# Swapping residues in a nanobody against an Lrp/AsnC regulator

The target was an Lrp/AsnC family transcriptional regulator from a Chloroflexota bacterium, or possibly one domain of it. The site combined a helix face with a neighbouring strand.

Target sequence: MTSRSYVLLDVAQDKSQQAAETLRGEAGVVGADLVDGPPDVVVILEAPERMKLAQLITQAFQAVQSSVNRVYLLPVCREMTARPFSGAAERRRK

Starting binder, a nanobody of 117 residues: QVQLVESGGGLVQAGGSLRLSCAASGITIDTYTMAWYRQDPGKQRALVARIWLFNITNYDDSVKGRFTISRDNAKNTVHLQMNSLKPEDTAVYYCNAQSIYTPDDYWGQGTQVTVSS

Here is the predicted structure of the unmutated complex.
Amino acid sequence: MTSRSYVLLDVAQDKSQQAAETLRGEAGVVGADLVDGPPDVVVILEAPERMKLAQLITQAFQAVQSSVNRVYLLPVCREMTARPFSGAAERRRK
Amino acid sequence: QVQLVESGGGLVQAGGSLRLSCAASGITIDTYTMAWYRQDPGKQRALVARIWLFNITNYDDSVKGRFTISRDNAKNTVHLQMNSLKPEDTAVYYCNAQSIYTPDDYWGQGTQVTVSS
């Protein structure tokens, strides 16, 4: 079973391209894209299971954390009919 | 309603130690990036220490090796252990909470740290 998460980053001025390039080289990173935001970088990570995914998110984030101002973590639901992600039983994504 | 309450500040001699605490209510801090900021008179707040998800930490260069940020999710508190204090560490210290799911951002009222030479 594959676990997946999106990680959204606000990155310091002029560091987004460098952060994305660094992230693309990290284990578990399926993609890292610059977006017109904030957030500035969207990262997709995958792993065989949830504990490994957390380890890989940690490792990838450590590689770029000096340039990061804010992080959002959006785990992907396992089923196609799963509810959108929410905090405290409320939708937090506006 | 969300409150962050700082405590543990005070007057200490150079070379001494203080432990700051931030007690959170209205949120559970395990889904928040927690941080300590300082504010000098006439200046903007500056990051001192941050504890990200999975307990990844980041420190301002001026405090590395002297300060340690930690979180206790069970007690819903964040701490800043301040060792080897210097007069230049004198400032108001603020606790900050940033949600990892929403744009929510919360601040405490601050606690004064004064380091005498």
């Amino acid at each position: 079973m594959t676990s997946r998460s999106y990680v959204l980053l606000d990155v310091a001025q002029d560091k987004s391209q460098q952060a994305a390039e660094t992230l693309r080289g990290e284990a578990g990173v399926v993609g890292a894209d610059l977006v017109d935001g904030p957030p500035d970088v969207v990262v997709i990570l995958e792993a065989p299971e949830r504990m490994k995914l957390a380890q890989l998110i940690t490792q990838a984030f450590q590689a770029v954390q000096s340039s990061v101002n804010r992080v959002y973590l959006l785990p992907v639901c396992r089923e196609m009919t799963a509810r959108p992600f929410s905090g405290a039983a409320e939708r937090r994504r506006k | 309603q969300v409150q962050l309450v700082e405590s543990g500040g005070g007057l200490v001699q150079a070379g001494g130690s203080l432990r700051l605490s931030c007690a959170a209510s209205g949120i559970t801090i395990d889904t928040y990036t927690m941080a300590w900021y300082r504010q000098d008179p006439g200046k903007q707040r500056a990051l001192v220490a941050r504890i990200w998800l999975f307990n990844i930490t980041n420190y301002d260069d001026s405090v590395k090796g002297r300060f340690t940020i930690s979180r206790d999710n069970a007690k819903n508190t964040v701490h800043l252990q301040m060792n080897s204090l210097k007069p230049e560490d004198t400032a108001v210290y603020y606790c900050n909470a940033q949600s990892i799911y929403t744009p929510d951002d919360y601040w405490g009222q601050g606690t004064q740290v004064t380091v005498s030479s």

All structures and binding effects described here were computed rather than measured. Numbering runs sequentially along each chain, not by an antibody scheme.

The helix face ran from target I57 to S66, and the strand from N69 to P75. Two of the nanobody's binding loops met them. CDR2 supplied the hydrophobic W52, L53, F54 and I56, while CDR3 made backbone hydrogen bonds to target R70 and L73. Each mutant was built on the best design so far, initially the starting binder.

## I56Q/Q98D

Binder I56 had rested on target T58, F61 and Q62, and binder Q98 on target R70. All told, this mutant was predicted to bind far more weakly. No reliable complex emerged. A polar glutamine may have covered the helix poorly, though either swap could have been responsible.

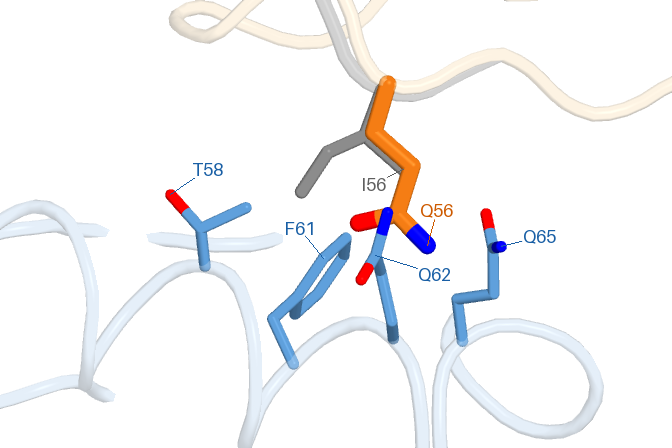
I56Q laid onto the earlier pose near target T58, F61, Q62 and Q65, with the old side chain gray, the new one orange and target residues blue. Throughout, dashed lines are the polar contacts of just the one model drawn; the text goes by what most predictions agree on, which may be fewer bonds.

## Y101F/T102E

Binder Y101 had grazed target Y72, L73, P75 and R92, while binder T102's backbone hydrogen-bonded to target R70. The prediction flagged this mutant as probably much looser than the starting design. Its placement was uncertain, so the contacts could not say whether the lost hydroxyls or the added charge mattered.

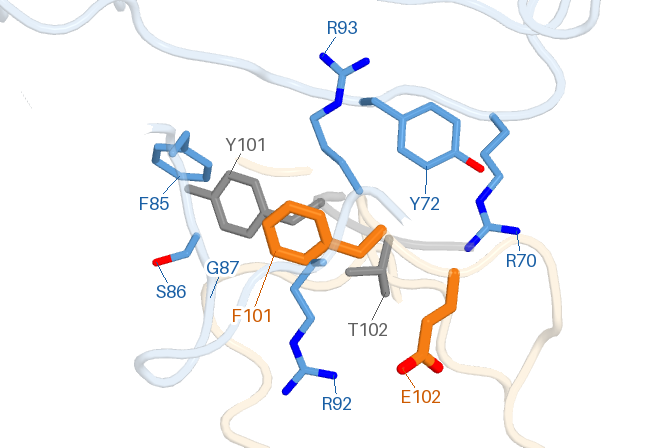
Y101F/T102E laid onto the earlier pose, with target residues including R70, Y72 and R92.

## S99I/Y101R

Binder S99 had made a backbone hydrogen bond to target R70, and binder Y101 had lightly brushed the strand. Predicted binding by this mutant trailed far behind that of the starting design. The model gave no dependable arrangement. Extra bulk and positive charge may have suited a loop gathered around an arginine poorly.

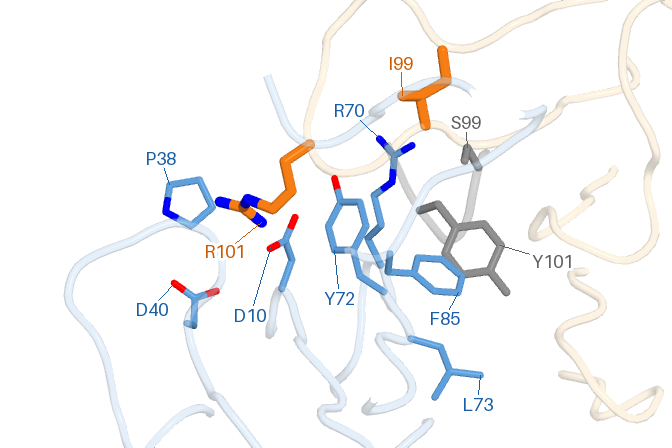
S99I/Y101R laid onto the earlier pose, with target residues including R70, Y72 and L73.

## T31I/F54L

Binder T31, in CDR1, had made no lasting contact, while binder F54 lay against target A54, I57 and T58. This mutant was modelled as a far worse binder than the starting design. It could not be placed with confidence, which left the loss unexplained.

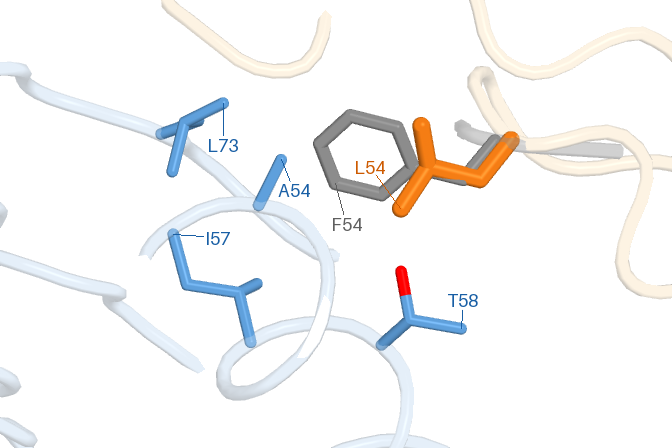
F54L laid onto the earlier pose beside target A54, I57, T58 and L73.

## W52D/P103Y

Binder W52 had bridged helix and strand, touching target F61, V68, N69, R70 and V71. Binder P103's backbone had hydrogen-bonded to target R70. The computed verdict was that this mutant bound worse.

The nanobody sat differently, with D52 making no steady contact and Y103 leaning on target R50. A small, charged aspartate probably could not replace a broad ring on that hydrophobic surface.

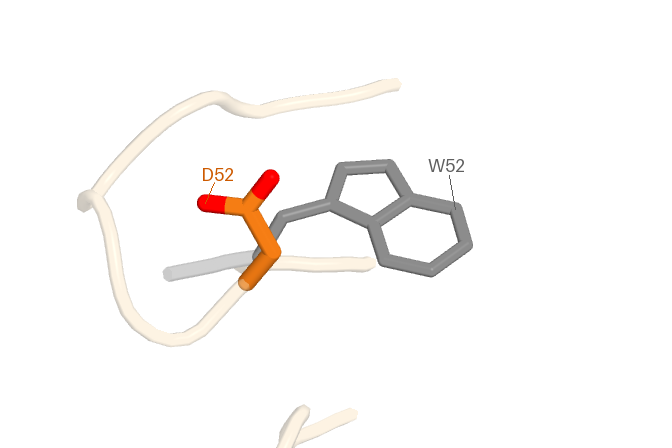
W52D with the old binder laid onto the new pose and no target residue close enough to draw.

## N58H/Y101W

Binder N58 had only just reached target Q65, and binder Y101 had skimmed target Y72, L73, P75 and R92. The binder carrying these swaps underperformed the starting design in predicted binding.

H58 remained marginal, W101 settled against target P75, and binder F54 lost target A54. The larger ring may have gained its contact at the expense of fit elsewhere.

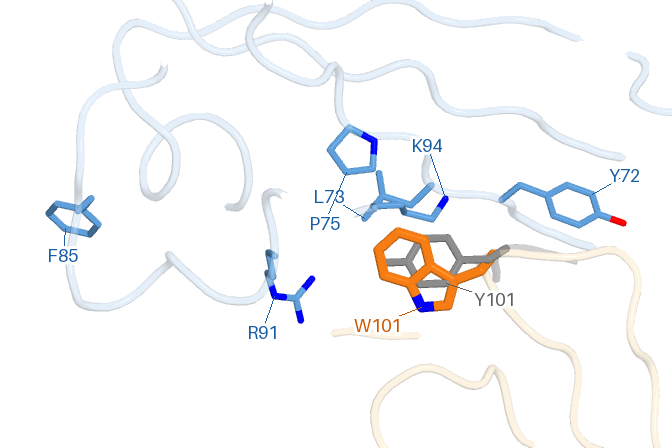
Y101W with target residues including Y72, L73 and P75.

## W52V/D104W

Binder W52 had spanned the patch around target F61 and V71, and binder D104's backbone had hydrogen-bonded to target R70. Overall, this mutant was expected to bind far more weakly. No trustworthy complex resulted. Valine was plausibly too short for the patch, and losing an acid near the arginine may have added to the cost.

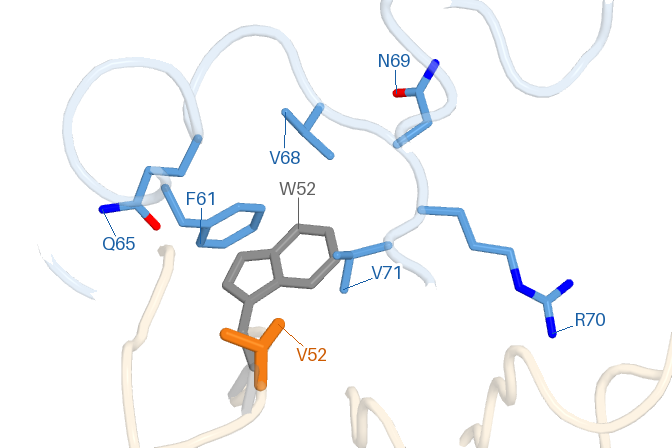
W52V laid onto the earlier pose, with target residues including F61, V68 and V71.

## W52L/F54V

Binder W52 had lain between helix and strand, and binder F54 on target A54, I57 and T58. The calculation marked this mutant as probably far looser than the starting design. Its position was unresolved, but trading both rings for smaller side chains may have left too little surface to bury.

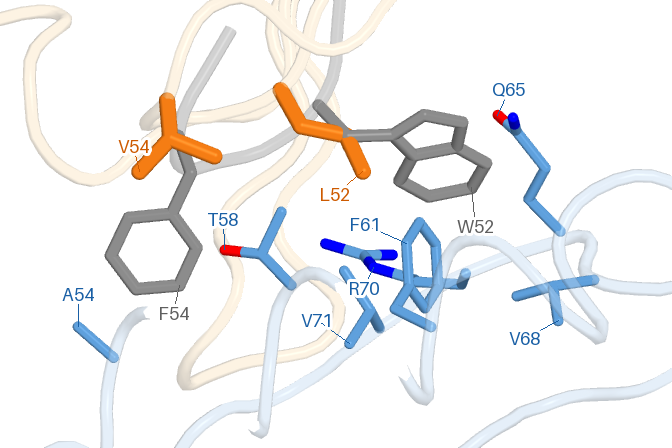
W52L/F54V laid onto the earlier pose, with target residues including A54, T58, F61 and V71.

## T31D/L53F

Binder T31 had lacked a steady partner, and binder L53 had touched target V71 and L73 on the strand. Predicted binding by this mutant far surpassed that of the starting design, and both swaps were carried forward.

F53 kept the strand contacts and also reached target I57 and F61 on the helix, while D31 made no steady contact. The ring probably filled the hydrophobic space between helix and strand more completely. Neither swap was tested alone, however, so a longer-range effect of the new charge remained possible.

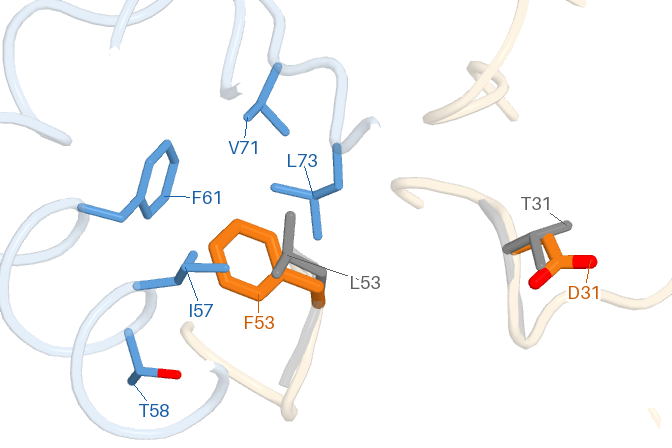
T31D/L53F with target I57, T58, F61, V71 and L73.

## F53L/Q98E

Binder F53 had contacted target I57, F61, V71 and L73, and binder Q98 had lain against target R70. This mutant was predicted to be a far worse binder than the best design so far.

L53 retained only target L73, while E98 stayed against target R70 and formed a salt bridge with it. The charge pair apparently could not make up for the lost hydrophobic packing.

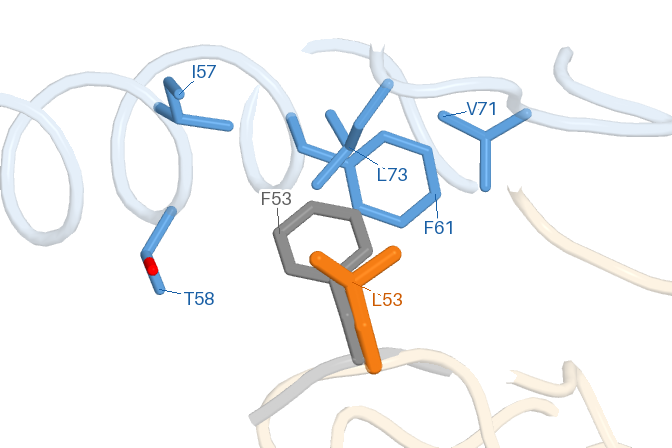
F53L with target I57, T58, F61, V71 and L73.

## I56L/T102A

Binder I56 had sat on target T58, F61 and Q62, and binder T102's backbone had bonded to target R70. Here the upshot was much worse predicted binding.

L56 shifted to target Q62 and Q65, and A102 lost the hydrogen bond. Binder F53 lost target I57 and F61, binder F54 exchanged target A54 for F61, and binder D105 gained a salt bridge to target R70. Leucine branches differently from isoleucine, which may have disturbed how CDR2 met the helix.

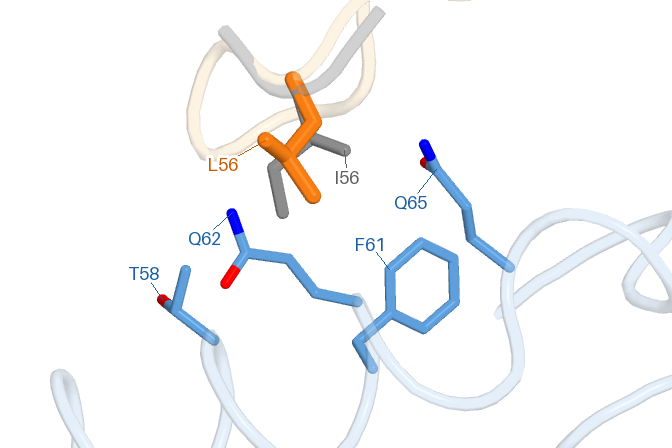
I56L with target T58, F61, Q62 and Q65.

## W52V/D104R

Binder W52 had covered its usual patch, now also hydrogen-bonding to target Q65, and binder D104's backbone had bonded to target R70. With these swaps, the binder fell short of the best design so far in modelled binding.

V52 touched only target F61, while R104 kept the backbone bond. Binder R50 and F54 found new contacts, but binder F53, I56 and P103 lost others. The rearrangement probably compensated only partly for the missing tryptophan.

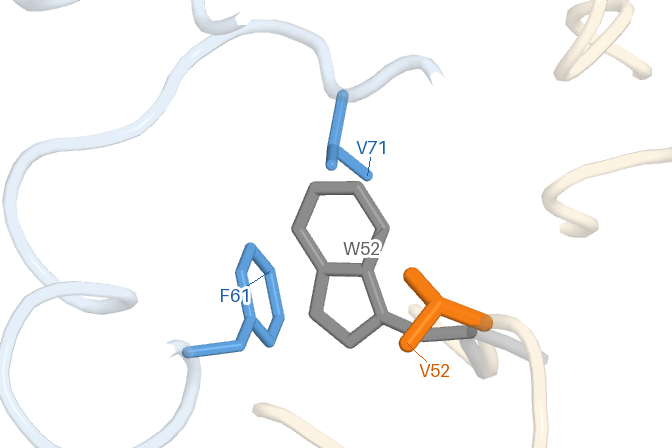
W52V near target F61 and V71, with the old binder laid onto the new pose.

## W52F/I56L

Binder W52 had touched target F61 and V68 through V71 and hydrogen-bonded to Q65. Binder I56 had met target T58, F61 and Q62. Taken together, the swaps were predicted to weaken binding.

F52 held target F61, V68 and V71 but lost the rest, and L56 lost target T58. Binder R50 and N58 gained contacts with target N69 and Q65, respectively. Phenylalanine lacks tryptophan's reach and ring NH, and both may have mattered.

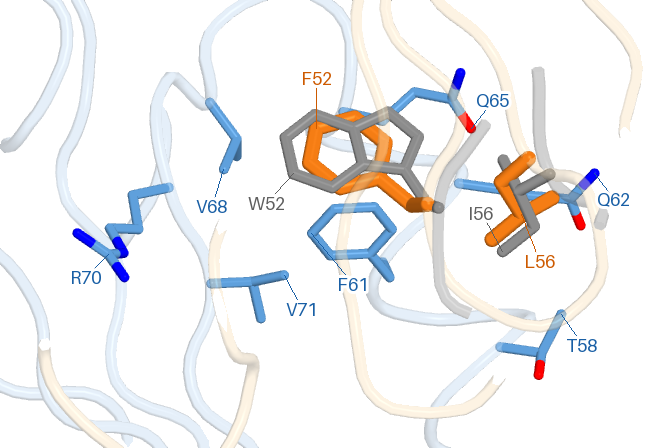
W52F/I56L with target residues including T58, F61, Q65 and V71.

## Y101L/D105T

Binder Y101 had pressed against target L73, and binder D105 had made glancing contact with target R70. The prediction flagged this mutant as probably much looser than the best design so far. With no reliable complex to inspect, the cause remained unclear.

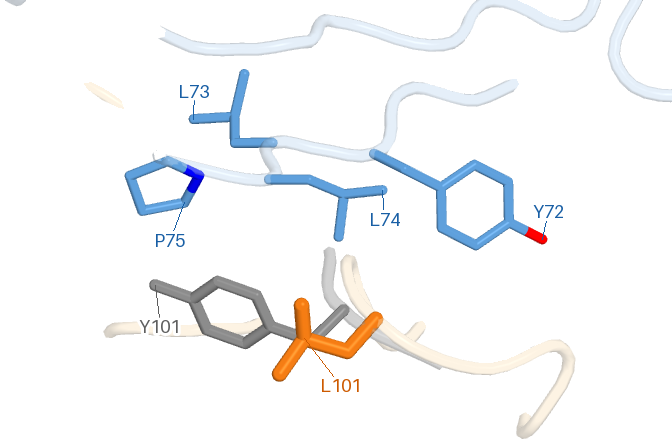
Y101L laid onto the earlier pose beside target Y72, L73, L74 and P75.

## F53L/I100P

Binder F53 had linked target I57 and F61 with V71 and L73. Binder I100 had rested on target L73 and hydrogen-bonded to it, backbone to backbone. Computed binding by this mutant trailed that of the best design so far.

P100 preserved both interactions, but L53 merely brushed the strand, and binder F54 moved from target A54 to I57. Loss of the ring again seemed the likelier cause, although proline could also have strained CDR3.

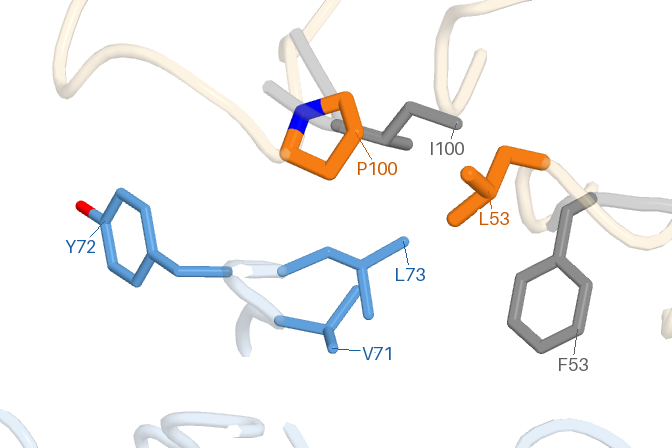
F53L/I100P near target V71, Y72 and L73, with the old binder laid onto the new pose.

## F54G/N55D

Binder F54 had by now touched only target A54, and binder N55 had no stable contact. This mutant was predicted to be a better binder than the best design so far, and both swaps were carried forward alongside T31D/L53F.

Neither G54 nor D55 steadily touched the target, but binder F53 gained target T58. Glycine removes bulk and permits unusual backbone angles, so it may have let the neighbouring ring settle closer. Aspartate, which is common in turns, could also have contributed.

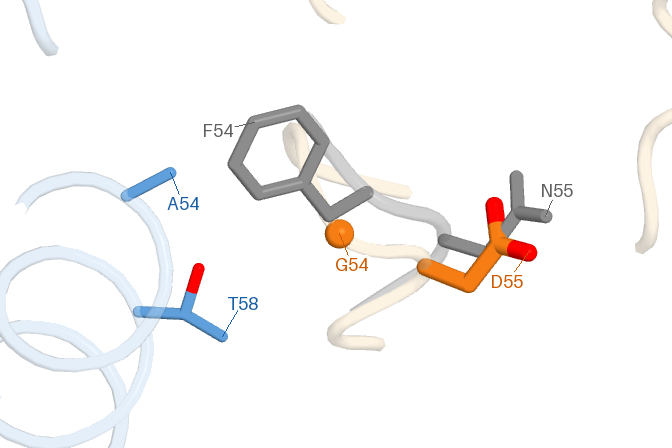
F54G/N55D with target A54 and T58.

## W52A/I100Q

Binder W52 had retained its broad patch and its bond to target Q65, while binder I100 held target L73. The model's answer for this mutant was far worse binding.

Q100 kept the packing and backbone bond, but A52 reached only target F61. New hydrogen bonds from binder R50 to target Q65 apparently could not repay the loss of the large ring.

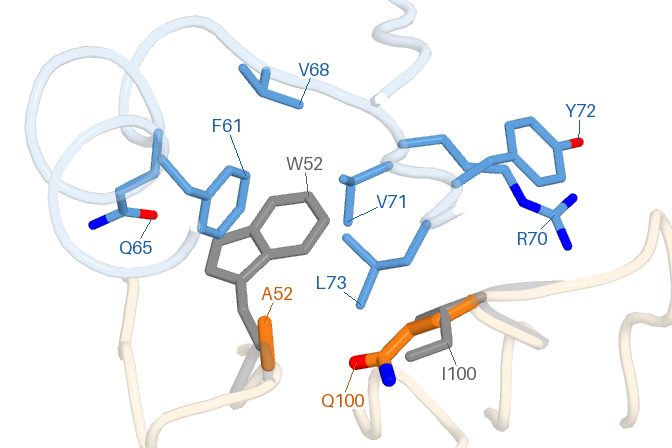
W52A/I100Q with target residues including F61, Q65, V71 and L73.

## I56L/S99Y

Binder I56 had lain on target F61, Q62 and Q65, and binder S99 had skirted target R70, V71 and Y72. The binder bearing these swaps greatly underperformed the best design so far in predicted binding.

L56 traded target Q65 for T58, Y99 hydrogen-bonded to target R83, and its CDR3 neighbours picked up target P75, P84 and F85. Meanwhile, binder W52 lost target N69, binder F53 lost target L73, and binder T102 lost its bond to target R70. The bulky tyrosine may have drawn the nanobody away from its central contacts.

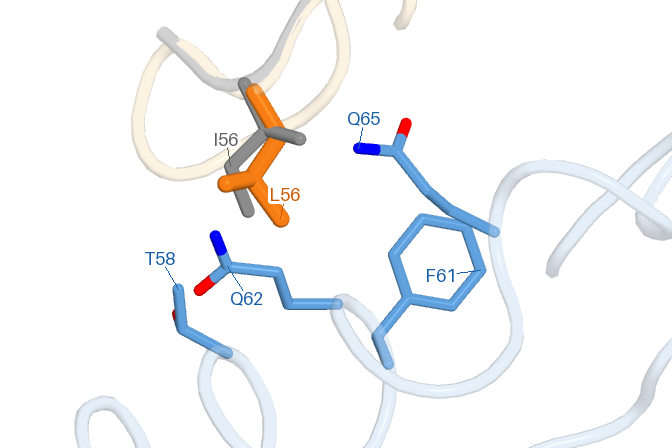
I56L near target T58, F61, Q62 and Q65, with the old binder laid onto the new pose.

## N58Q/Q98W

Binder N58 had lightly touched target Q65 and S66, and binder Q98 had rested on target R70. All told, this mutant was predicted to bind far more weakly. No convincing placement emerged, though tryptophan may have crowded the loop around the arginine.

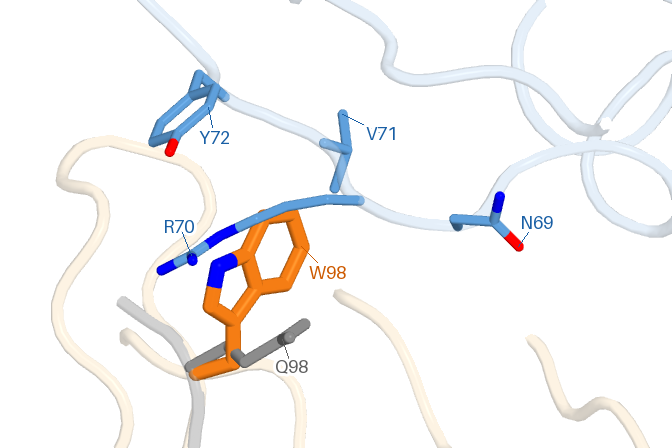
Q98W laid onto the earlier pose beside target N69, R70, V71 and Y72.

## The final design: T31D/L53F/F54G/N55D

The best design overall carried T31D/L53F/F54G/N55D. Its interface was modelled with confidence, and it was predicted to bind far better than the start.

Final sequence: QVQLVESGGGLVQAGGSLRLSCAASGITIDDYTMAWYRQDPGKQRALVARIWFGDITNYDDSVKGRFTISRDNAKNTVHLQMNSLKPEDTAVYYCNAQSIYTPDDYWGQGTQVTVSS

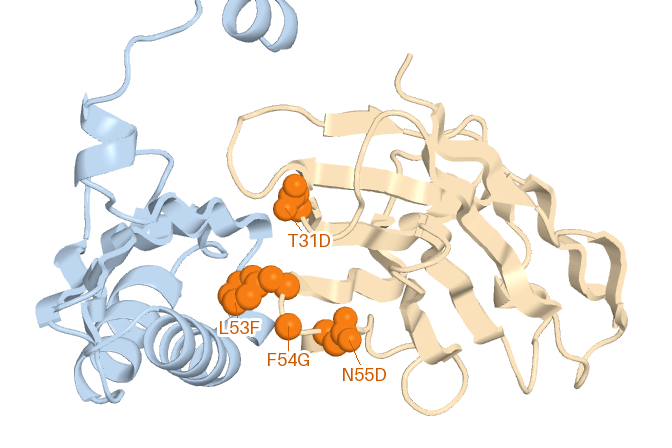
The whole final complex, with the target pale blue, the binder pale orange and side chains that differ from the start as orange spheres.

## What this target wants from a binder

The predictions favored large aromatic side chains bridging the target's helix and strand. Tryptophan at binder position 52 covered target F61 and V68 through V71 while hydrogen-bonding to Q65. Phenylalanine at binder 53 reached target I57, T58, F61, V71 and L73, and isoleucine at binder 56 covered the helix. Glycine and aspartate were favored as a pair at binder 54 and 55, perhaps for loop shape, while the contribution of binder D31 remained unresolved.

The favored polar contacts relied heavily on backbone atoms. Binder I100 paired with target L73, with binder Y101 resting on the same residue. The backbones of binder T102 and D104 held target R70, and binder Q98 lay against it. Binder R50 bonded to the backbone of target V68 and N69, and binder T57's backbone to target Q65.

The predictions disfavored mutants that shrank binder 52 or 53, replaced I56 even with leucine, altered Q98 or Y101, or put bulk at 99. Because swaps came in pairs, these warnings rest on recurring patterns. New salt bridges and peripheral contacts did not rescue predicted binding when the central aromatic packing was eroded.